Student: What is the target?

Tutor: A bacterial peptidyl-prolyl cis-trans isomerase, an enzyme that helps proteins fold.

Student: The target sequence is: MRRVLEGDTVSLHLVARVAGTGELLDSTRETNEPLSFVVGRHTVIPGLEDAVTGMSVGEVRSVDVSPERAFGLRDERRVTEIERDRVPPEAEEGDILRVDGAPMKVIEITGSFVVVDGNHPLAGKALSLEVELLDIAGVAPAAGGAPA

The starting antibody Fv is: VH: EVQLQQSGPELVQPGASVKISCKTSGYTFTDDSIHWVKQSHGKSLEWIGGIDPGTGGPSYKQSFKDKATLTVDKSSSTAYMELNSLTSEDSAVYYCATERFDYWGQGTLVTVSA VL: DILLTQSPAILSVSPGERVSFSCRASQSVNKFLHWFQQRINGSPRLLIEYATLPESGIPSRFSGSGSGTDFTLTINSVESEDIADYYCQQSGIFRITFGSGTKLEIK

This is the structural model for those sequences.
């Protein structure tokens, strides 16, 4: 029974949610258009690579992924105050502003300053992944190569 | 100034392959993924896949995983897309774009003669 | 893939009118929804990032709103240079989808 190893190209169905709240982040099942990637190339979050490693075709896994294995921990240095006059007067909490070229979320507005958050929106959030492995492509050569 | 310069138009026979280049300048090549997008005449944009130029790791829309092969050459700051087994359905303009889609190449027209 | 349905397919308006473009996602995309303009014979141009954030250099007449599944691009006073196709795009965690597009025509 072939199992996923580093270096394999996999195709899978994925349902990703924020752990705890259940907010849907992504689902391949609604359109039946699977995700494909090469394991170990860091083109997806580490928690998804962890989840698929060792899976066989047809297997379904549900895993919780810590923030460290998803989009990282919050970095409080990315939360800063800016002068109120740099912000449009109609701005509200939750709005996204461009501050020095970067998108920043408004998290607090006072009469003197605005607190903006430059963290990735999913920083500090654990994820819940449901993964169904559909295919392992790039199969090791029968004659000579070890799978990576 | 960030620029993505694509290779010129291709007129090809059915069953052939074509390799499109996307040479980048004006930023550090390994900072952004490169995306590839298909646009058939008069139709919407369709994401093909993307590639991390640091690792060379591609991701594909499932419908393109057997059609397209994405690669990079870090020494020349160039991304490539190879399309294989061409049919008339592959006739389209193909774009490369940076990770945020804030910079796009000029497009490469591929015409597969029937 | 997440389907992005844009409506209507064609908008015909007079110069100076306010116009709104609709984009509806088949599942929540939170605020990871972006808007593009494509003039005839041109490459797509990023207008609005994260549903509401204008890209640098975009005329102030363009604005975006919405979150979750329903998103709107608005031009508050259409100019002739705005003749173009408009696309929404979602940039999910792992995949990217473009909407069906809306063509803007000026009467």
């Amino acid at each position: 029974m072939r199992r996923v190893l580093e270096g394999d190209t996999v195709s899978l169905h994925l349902v990703a949610r924020v752990a705890g709240t259940g907010e849907l982040l992504d689902s391949t099942r609604e359109t039946n258009e699977p995700l494909s990637f090469v394991v170990g190339r860091h083109t997806v979050i580490p928690g998804l690579e962890d989840a698929v490693t060792g899976m066989s075709v047809g297997e379904v896994r549900s895993v919780d992924v810590s923030p460290e294995r998803a989009f990282g921990l919050r970095d409080e240095r990315r939360v800063t105050e800016i002068e109120r006059d740099r912000v449009p007067p109609e701005a509200e909490e939750g709005d996204i502003l461009r501050v020095d070229g970067a998108p920043m979320k408004v998290i607090e507005i006072t009469g003197s300053f605005v607190v903006v958050d430059g963290n990735h929106p999913l920083a500090g959030k654990a994820l819940s992944l449901e993964v169904e492995l559909l295919d392992i492509a790039g199969v090791a050569p029968a004659a000579g190569g070890a799978p990576a | 100034e960030v620029q993505l310069q694509q290779s010129g138009p291709e007129l090809v026979q059915p069953g052939a392959s074509v390799k499109i280049s996307c040479k980048t300048s004006g930023y550090t090549f390994t900072d952004d993924s490169i995306h590839w997008v298909k646009q058939s005449h008069g139709k919407s944009l369709e994401w093909i896949g993307g590639i991390d130029p640091g690792t060379g790791g591609p991701s594909y829309k499932q419908s393109f995983k057997d059609k397209a092969t994405l690669t990079v050459d870090k020494s020349s700051s160039t991304a490539y897309m190879e399309l294989n087994s061409l049919t008339s359905e592959d006739s389209a303009v193909y774009y490369c774009a940076t990770e945020r889609f804030d910079y796009w190449g000029q497009g490469t027209l591929v015409t597969v003669s029937a | 893939d997440i389907l992005l349905t844009q409506s209507p397919a064609i908008l015909s308006v007079s110069p100076g009118e306010r116009v709104s473009f609709s984009c509806r996602a088949s599942q929540s995309v939170n605020k990871f929804l972006h808007w593009f303009q494509q003039r005839i014979n041109g490459s797509p141009r990023l207008l609005i990032e994260y549903a509401t954030l204008p890209e640098s250099g975009i005329p102030s007449r363009f604005s975006g709103s919405g979150s979750g599944t329903d998103f709107t691009l608005t031009i508050n006073s259409v100019e002739s240079e705005d003749i173009a196709d408009y696309y929404c795009q979602q940039s999910g965690i792992f995949r990217i989808t473009f909407g069906s597009g809306t063509k803007l025509e000026i009467k």

Where does it sit?

Tutor: Numbering each chain sequentially, the site covers much of target Glu23 to Leu48, along with patches around Arg98 and Pro121. All the structures and binding effects here come from computation, not measurement. Each candidate is compared with the template, the best design so far.

Student: What do heavy Thr55→Val and light Ile93→Ala do together?

Tutor: Computed binding goes down, so the template stays. Thr55, in CDR-H2, hydrogen-bonds to the backbone of target Arg41, while Ile93, in CDR-L3, lies against target Leu25, Phe71 and Leu122. Valine lacks the hydroxyl and alanine offers less hydrophobic surface. Either could matter, but the candidate's pose is too uncertain to tell.

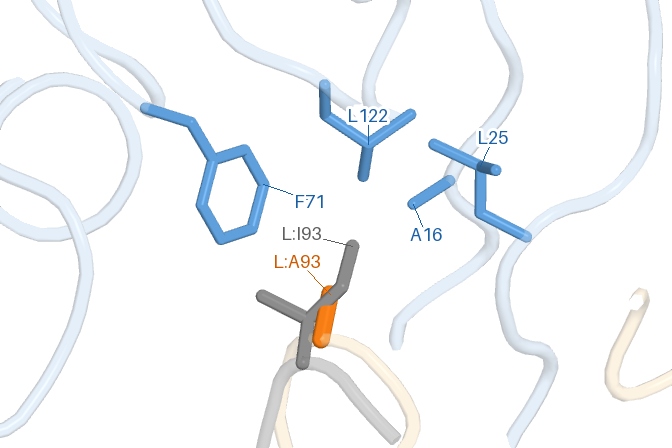
Light Ile93→Ala near target Leu25, Phe71 and Leu122, with the old side chain gray, the new one orange and target residues blue. In every panel, a dashed line is a polar contact in that particular model; the text goes by what most predictions agree on, which may be fewer bonds.

Student: And heavy Ser59→Ile?

Tutor: It scores far above the template and replaces it. Serine at this CDR-H2 position only grazes the target, whereas isoleucine nestles against target Leu35, Phe37 and Thr43. The branched hydrocarbon probably fills an underused hydrophobic patch. Nearby, the backbones of heavy Thr55 and Gly57 gain hydrogen bonds to target Arg41 and Thr43.

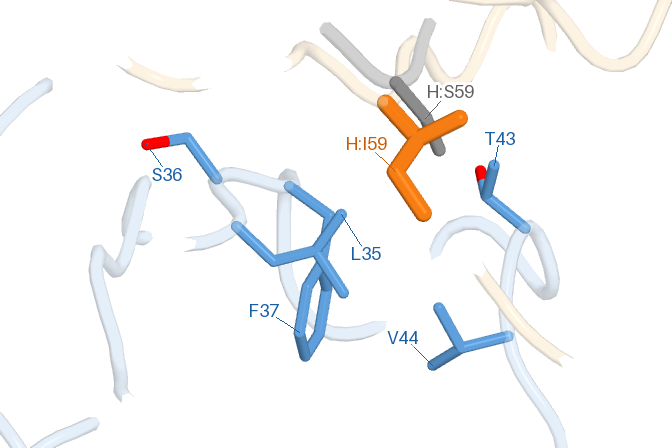
Heavy Ser59→Ile beside target Leu35, Phe37 and Thr43.

Student: How about heavy Asp52→Asn with light Glu55→Gln?

Tutor: The pair is predicted to be advantageous and joins the template. Both substitutions turn an acid into an amide. Asp52 hardly reaches the target, but asparagine, which can donate a hydrogen bond, finds the backbone of target His42. In CDR-L2, Gln55 keeps hold of target Arg98 through a hydrogen bond instead of a salt bridge. Their contributions cannot be separated.

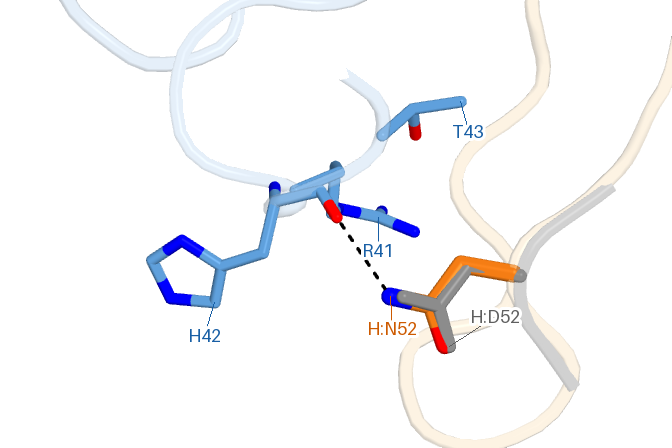
Heavy Asp52→Asn beside target Arg41, His42 and Thr43.

Student: What about heavy Gly56→Thr with light Phe94→Tyr?

Tutor: The calculation disfavors them, and neither is kept. Phe94, in CDR-L3, sits among target Leu14, Leu35, Val44, Ile45 and Leu48. Tyrosine retains most of that packing and hydrogen-bonds to the Ile45 backbone. Thr56 makes no lasting contact, and its neighbors heavy Asn52 and Thr55 lose hydrogen bonds. The cost could be a disturbed heavy loop, a hydroxyl in oily surroundings, or both.

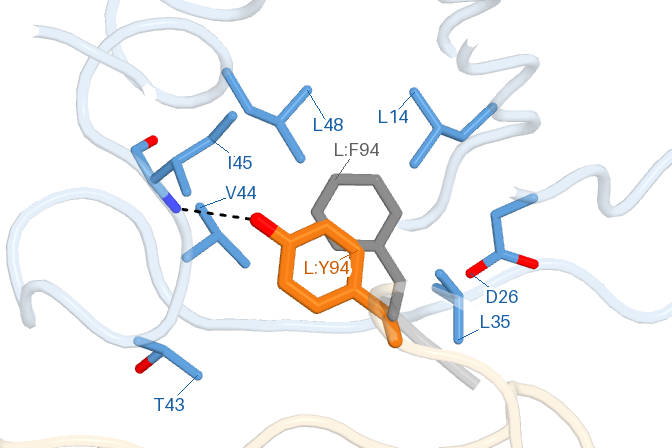
Light Phe94→Tyr among target Leu14, Leu35, Val44, Ile45 and Leu48.

Student: What happens with light Phe32→Leu?

Tutor: It is predicted to be tolerated, with no clear gain, so the template keeps phenylalanine. The CDR-L1 ring rests on target Pro121, which leucine only brushes. That contact appears to contribute little.

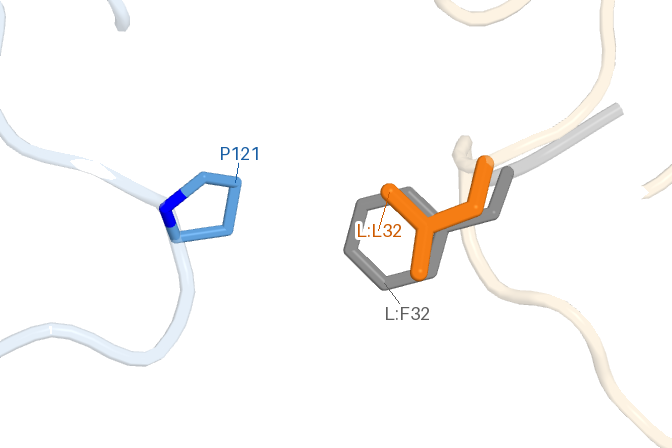
Light Phe32→Leu beside target Pro121.

Student: And heavy Gly57→Pro?

Tutor: Computed binding goes down sharply, and glycine stays. Its backbone hydrogen-bonds to target Thr43. Proline has no amide hydrogen and restricts the backbone, so it may not suit this stretch of CDR-H2, though the candidate gives no reliable pose to check.

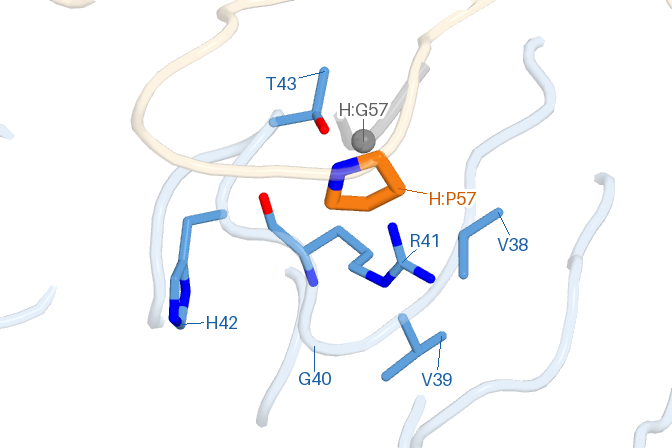
Heavy Gly57→Pro laid onto the template's pose, near target Arg41, His42 and Thr43.

Student: What about heavy Gly57→Ala with light Arg95→Ile?

Tutor: This candidate scores below the template and is set aside. Ala57 touches target Arg41 but lacks the bond to Thr43. In CDR-L3, Arg95 forms salt bridges with target Asp26 and Glu33 and a hydrogen bond to the Ser27 backbone. Isoleucine gives these up while still lying against Thr28 and Leu35. Lost polar contacts at either position could be responsible.

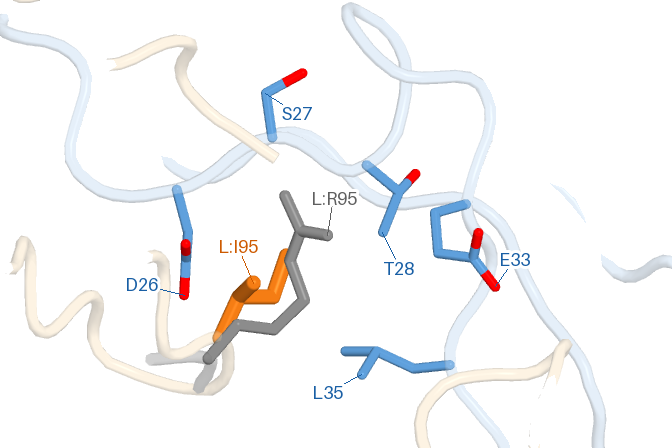
Light Arg95→Ile near target Asp26, Ser27, Thr28, Glu33 and Leu35.

Student: And heavy Gly57→Tyr with heavy Ile59→Ser?

Tutor: Together they are computed to be highly unfavorable, leaving the template unchanged. Tyr57 leans on target Arg41, again without the Thr43 bond. Ser59 surrenders the packing against target Leu35 and Phe37. Since this undoes a large earlier gain, tyrosine's share of the loss is unclear.

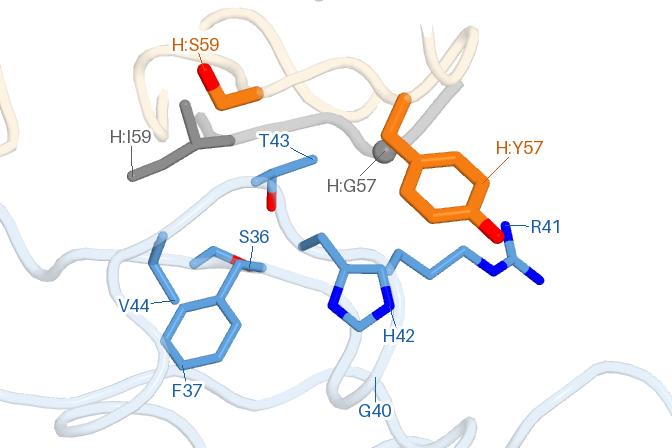
Heavy Gly57→Tyr and Ile59→Ser near target Phe37, Arg41 and Thr43.

Student: How do light Phe32→Tyr and light Ser56→Tyr fare?

Tutor: They score about level with the template and are not adopted. Tyr32 rests on target Pro121 just as phenylalanine does. Ser56, in CDR-L2, skims target Arg98, and its replacement finds no stable partner. The added bulk seems to go unused.

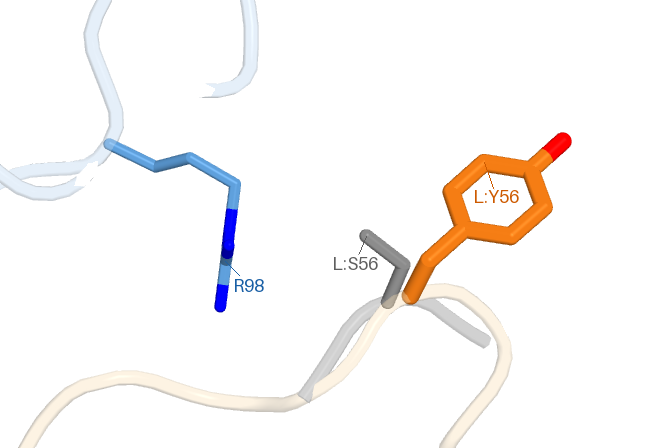
Light Ser56→Tyr near target Arg98.

Student: What about heavy Gly56→Asp with heavy Ile59→Ala?

Tutor: They are predicted to be severely damaging, so both are dropped. Gly56 has only a glancing contact with target Arg41, while Ile59 covers target Leu35, Phe37 and Thr43. Alanine is probably too short to do that, but aspartate may also hurt, and no dependable pose emerges.

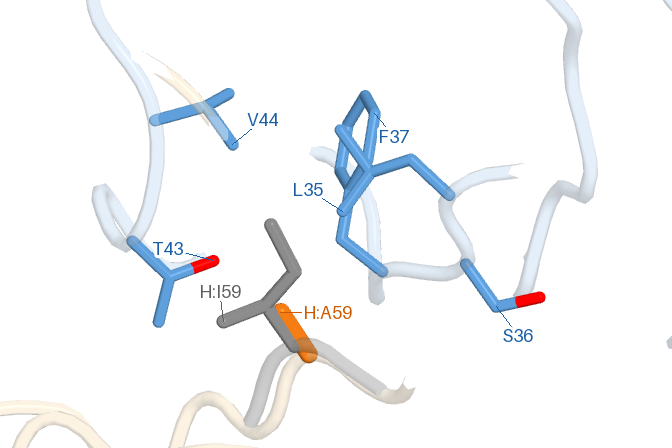
Heavy Ile59→Ala beside target Leu35, Phe37 and Thr43.

Student: And light Ile93→Gly alone?

Tutor: It scores far below the template, which keeps isoleucine. Packing against target Leu25 and Phe71 largely disappears, and the backbones of light positions 93 and 95 both lose hydrogen bonds to target Asp26. The side chain probably both fills space and steadies the loop, which also fits the earlier candidate with alanine here.

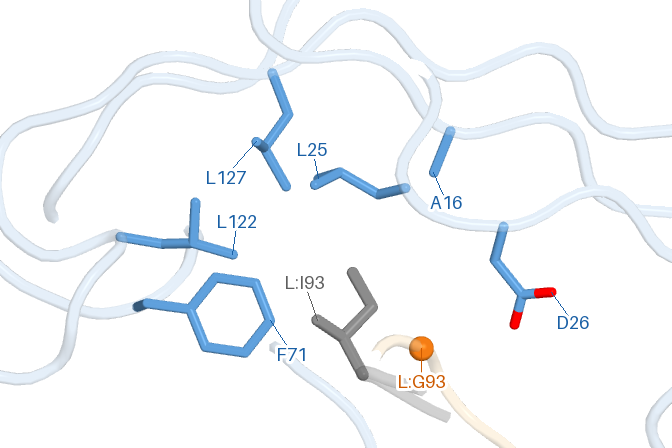
Light Ile93→Gly near target Leu25, Asp26 and Phe71.

Student: What does heavy Thr55→Ala do?

Tutor: It is computed to be unfavorable, so threonine remains. Thr55 hydrogen-bonds with target Arg41 and lies against both Arg41 and His42, whereas alanine scarcely meets either. Heavy Asn52 also loses its bond to His42. The hydroxyl may help position the loop, and the earlier valine lacks it too.

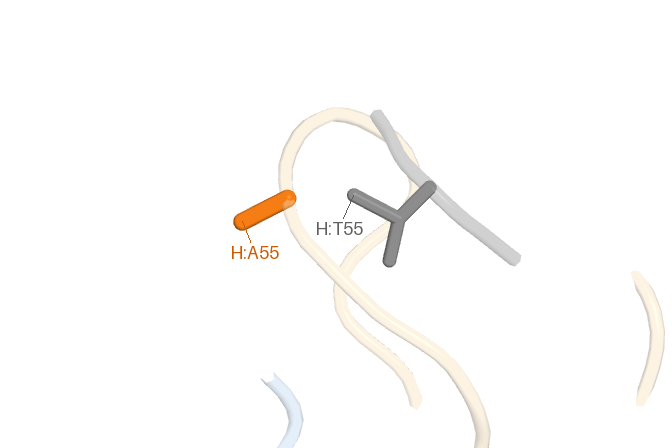
Heavy Thr55→Ala, with the template laid onto the new pose and no target residue close enough to draw.

Student: And light Glu49→Arg?

Tutor: The calculation strongly disfavors it, and the template stands. This framework glutamate forms a salt bridge with target Arg98. Arginine pairs with target Asp95 instead, and although heavy Asp102 picks up Arg98, light Leu53 loses its packing there. The new salt bridges apparently cannot replace the original arrangement.

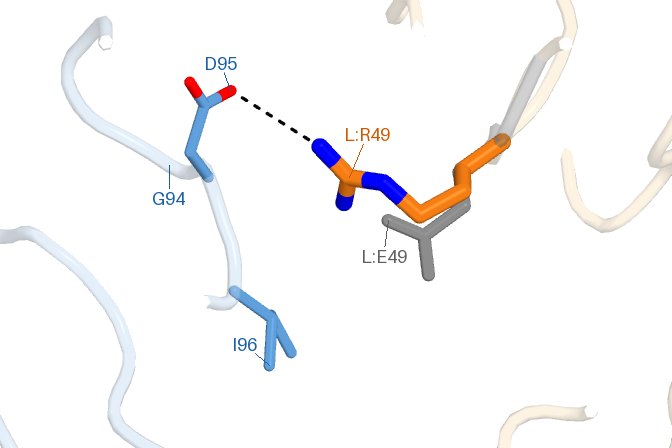
Light Glu49→Arg near target Gly94, Asp95 and Ile96, with the template laid onto the new pose.

Student: What about heavy Pro58→Asp with light Glu49→Val?

Tutor: Computed binding goes down steeply, and neither is carried forward. Pro58, in CDR-H2, rests against target Val38, an unpromising neighbor for a charge, and valine cannot reproduce Glu49's salt bridge with target Arg98. Both are plausible causes, but the pose is too doubtful to say more.

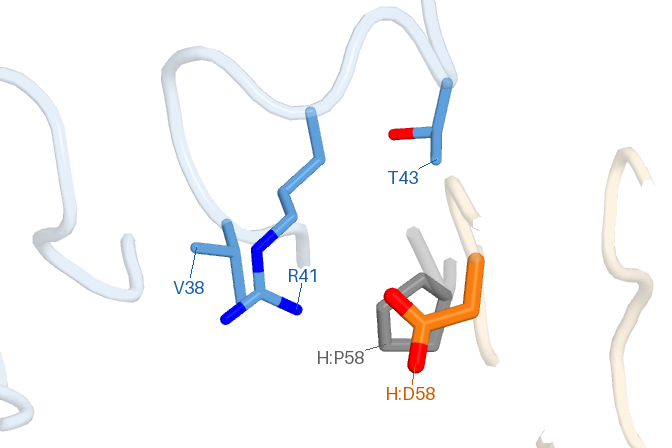
Heavy Pro58→Asp near target Val38, Arg41 and Thr43.

Student: And heavy Ser33→Lys with light Lys31→Gln?

Tutor: This pair is favored by the calculation and becomes part of the template. In CDR-H1, Ser33 has no consistent contact, while the longer lysine reaches target Thr43. In CDR-L1, Gln31 gives up lysine's salt bridge with target Asp95 and only grazes Ile96. Heavy Thr55 also loses its backbone's bond to target Arg41. These contacts do not clearly explain the gain, and neither substitution can take sole credit.

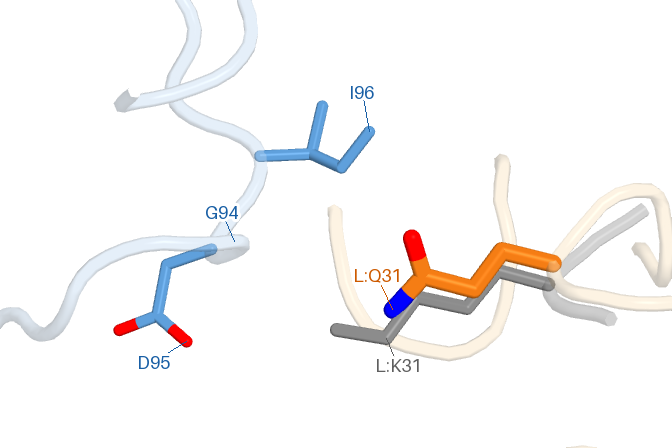
Light Lys31→Gln near target Gly94, Asp95 and Ile96.

Student: Which design comes out best overall?

Tutor: That one, with heavy Ser33→Lys, Asp52→Asn and Ser59→Ile, and light Lys31→Gln and Glu55→Gln. It scores far above the start, and its interface is predicted with confidence.

Its sequences are: VH: EVQLQQSGPELVQPGASVKISCKTSGYTFTDDKIHWVKQSHGKSLEWIGGINPGTGGPIYKQSFKDKATLTVDKSSSTAYMELNSLTSEDSAVYYCATERFDYWGQGTLVTVSA VL: DILLTQSPAILSVSPGERVSFSCRASQSVNQFLHWFQQRINGSPRLLIEYATLPQSGIPSRFSGSGSGTDFTLTINSVESEDIADYYCQQSGIFRITFGSGTKLEIK

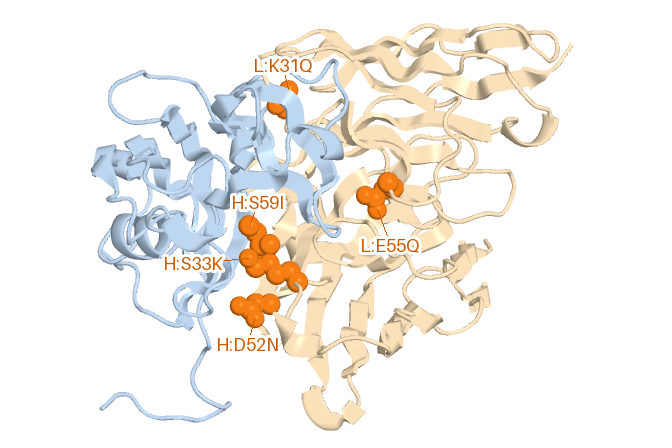
The final complex, with the target pale blue, the binder pale orange and side chains that differ from the start as orange spheres.

Student: So what does this target want from a binder?

Tutor: The predictions favor substantial hydrophobic side chains at heavy 59, against target Leu35 and Phe37, and at light 93, against target Leu25 and Phe71. Isoleucine suits both. They also favor threonine at heavy 55 and glycine at heavy 57, along target Arg41 to Thr43, and glutamate at light 49, facing target Arg98.

Light Phe94 in its hydrophobic pocket and light Arg95 beside target Asp26 look worth keeping, as do heavy Gly56 and Pro58, though each is changed only in a pair. Support for heavy Lys33 and Asn52 and light Gln31 and Gln55 likewise comes from pairs. Light 32 appears permissive.

The calculations argue against shrinking either isoleucine or heavy Thr55, putting proline at heavy 57, or reversing the charge at light 49.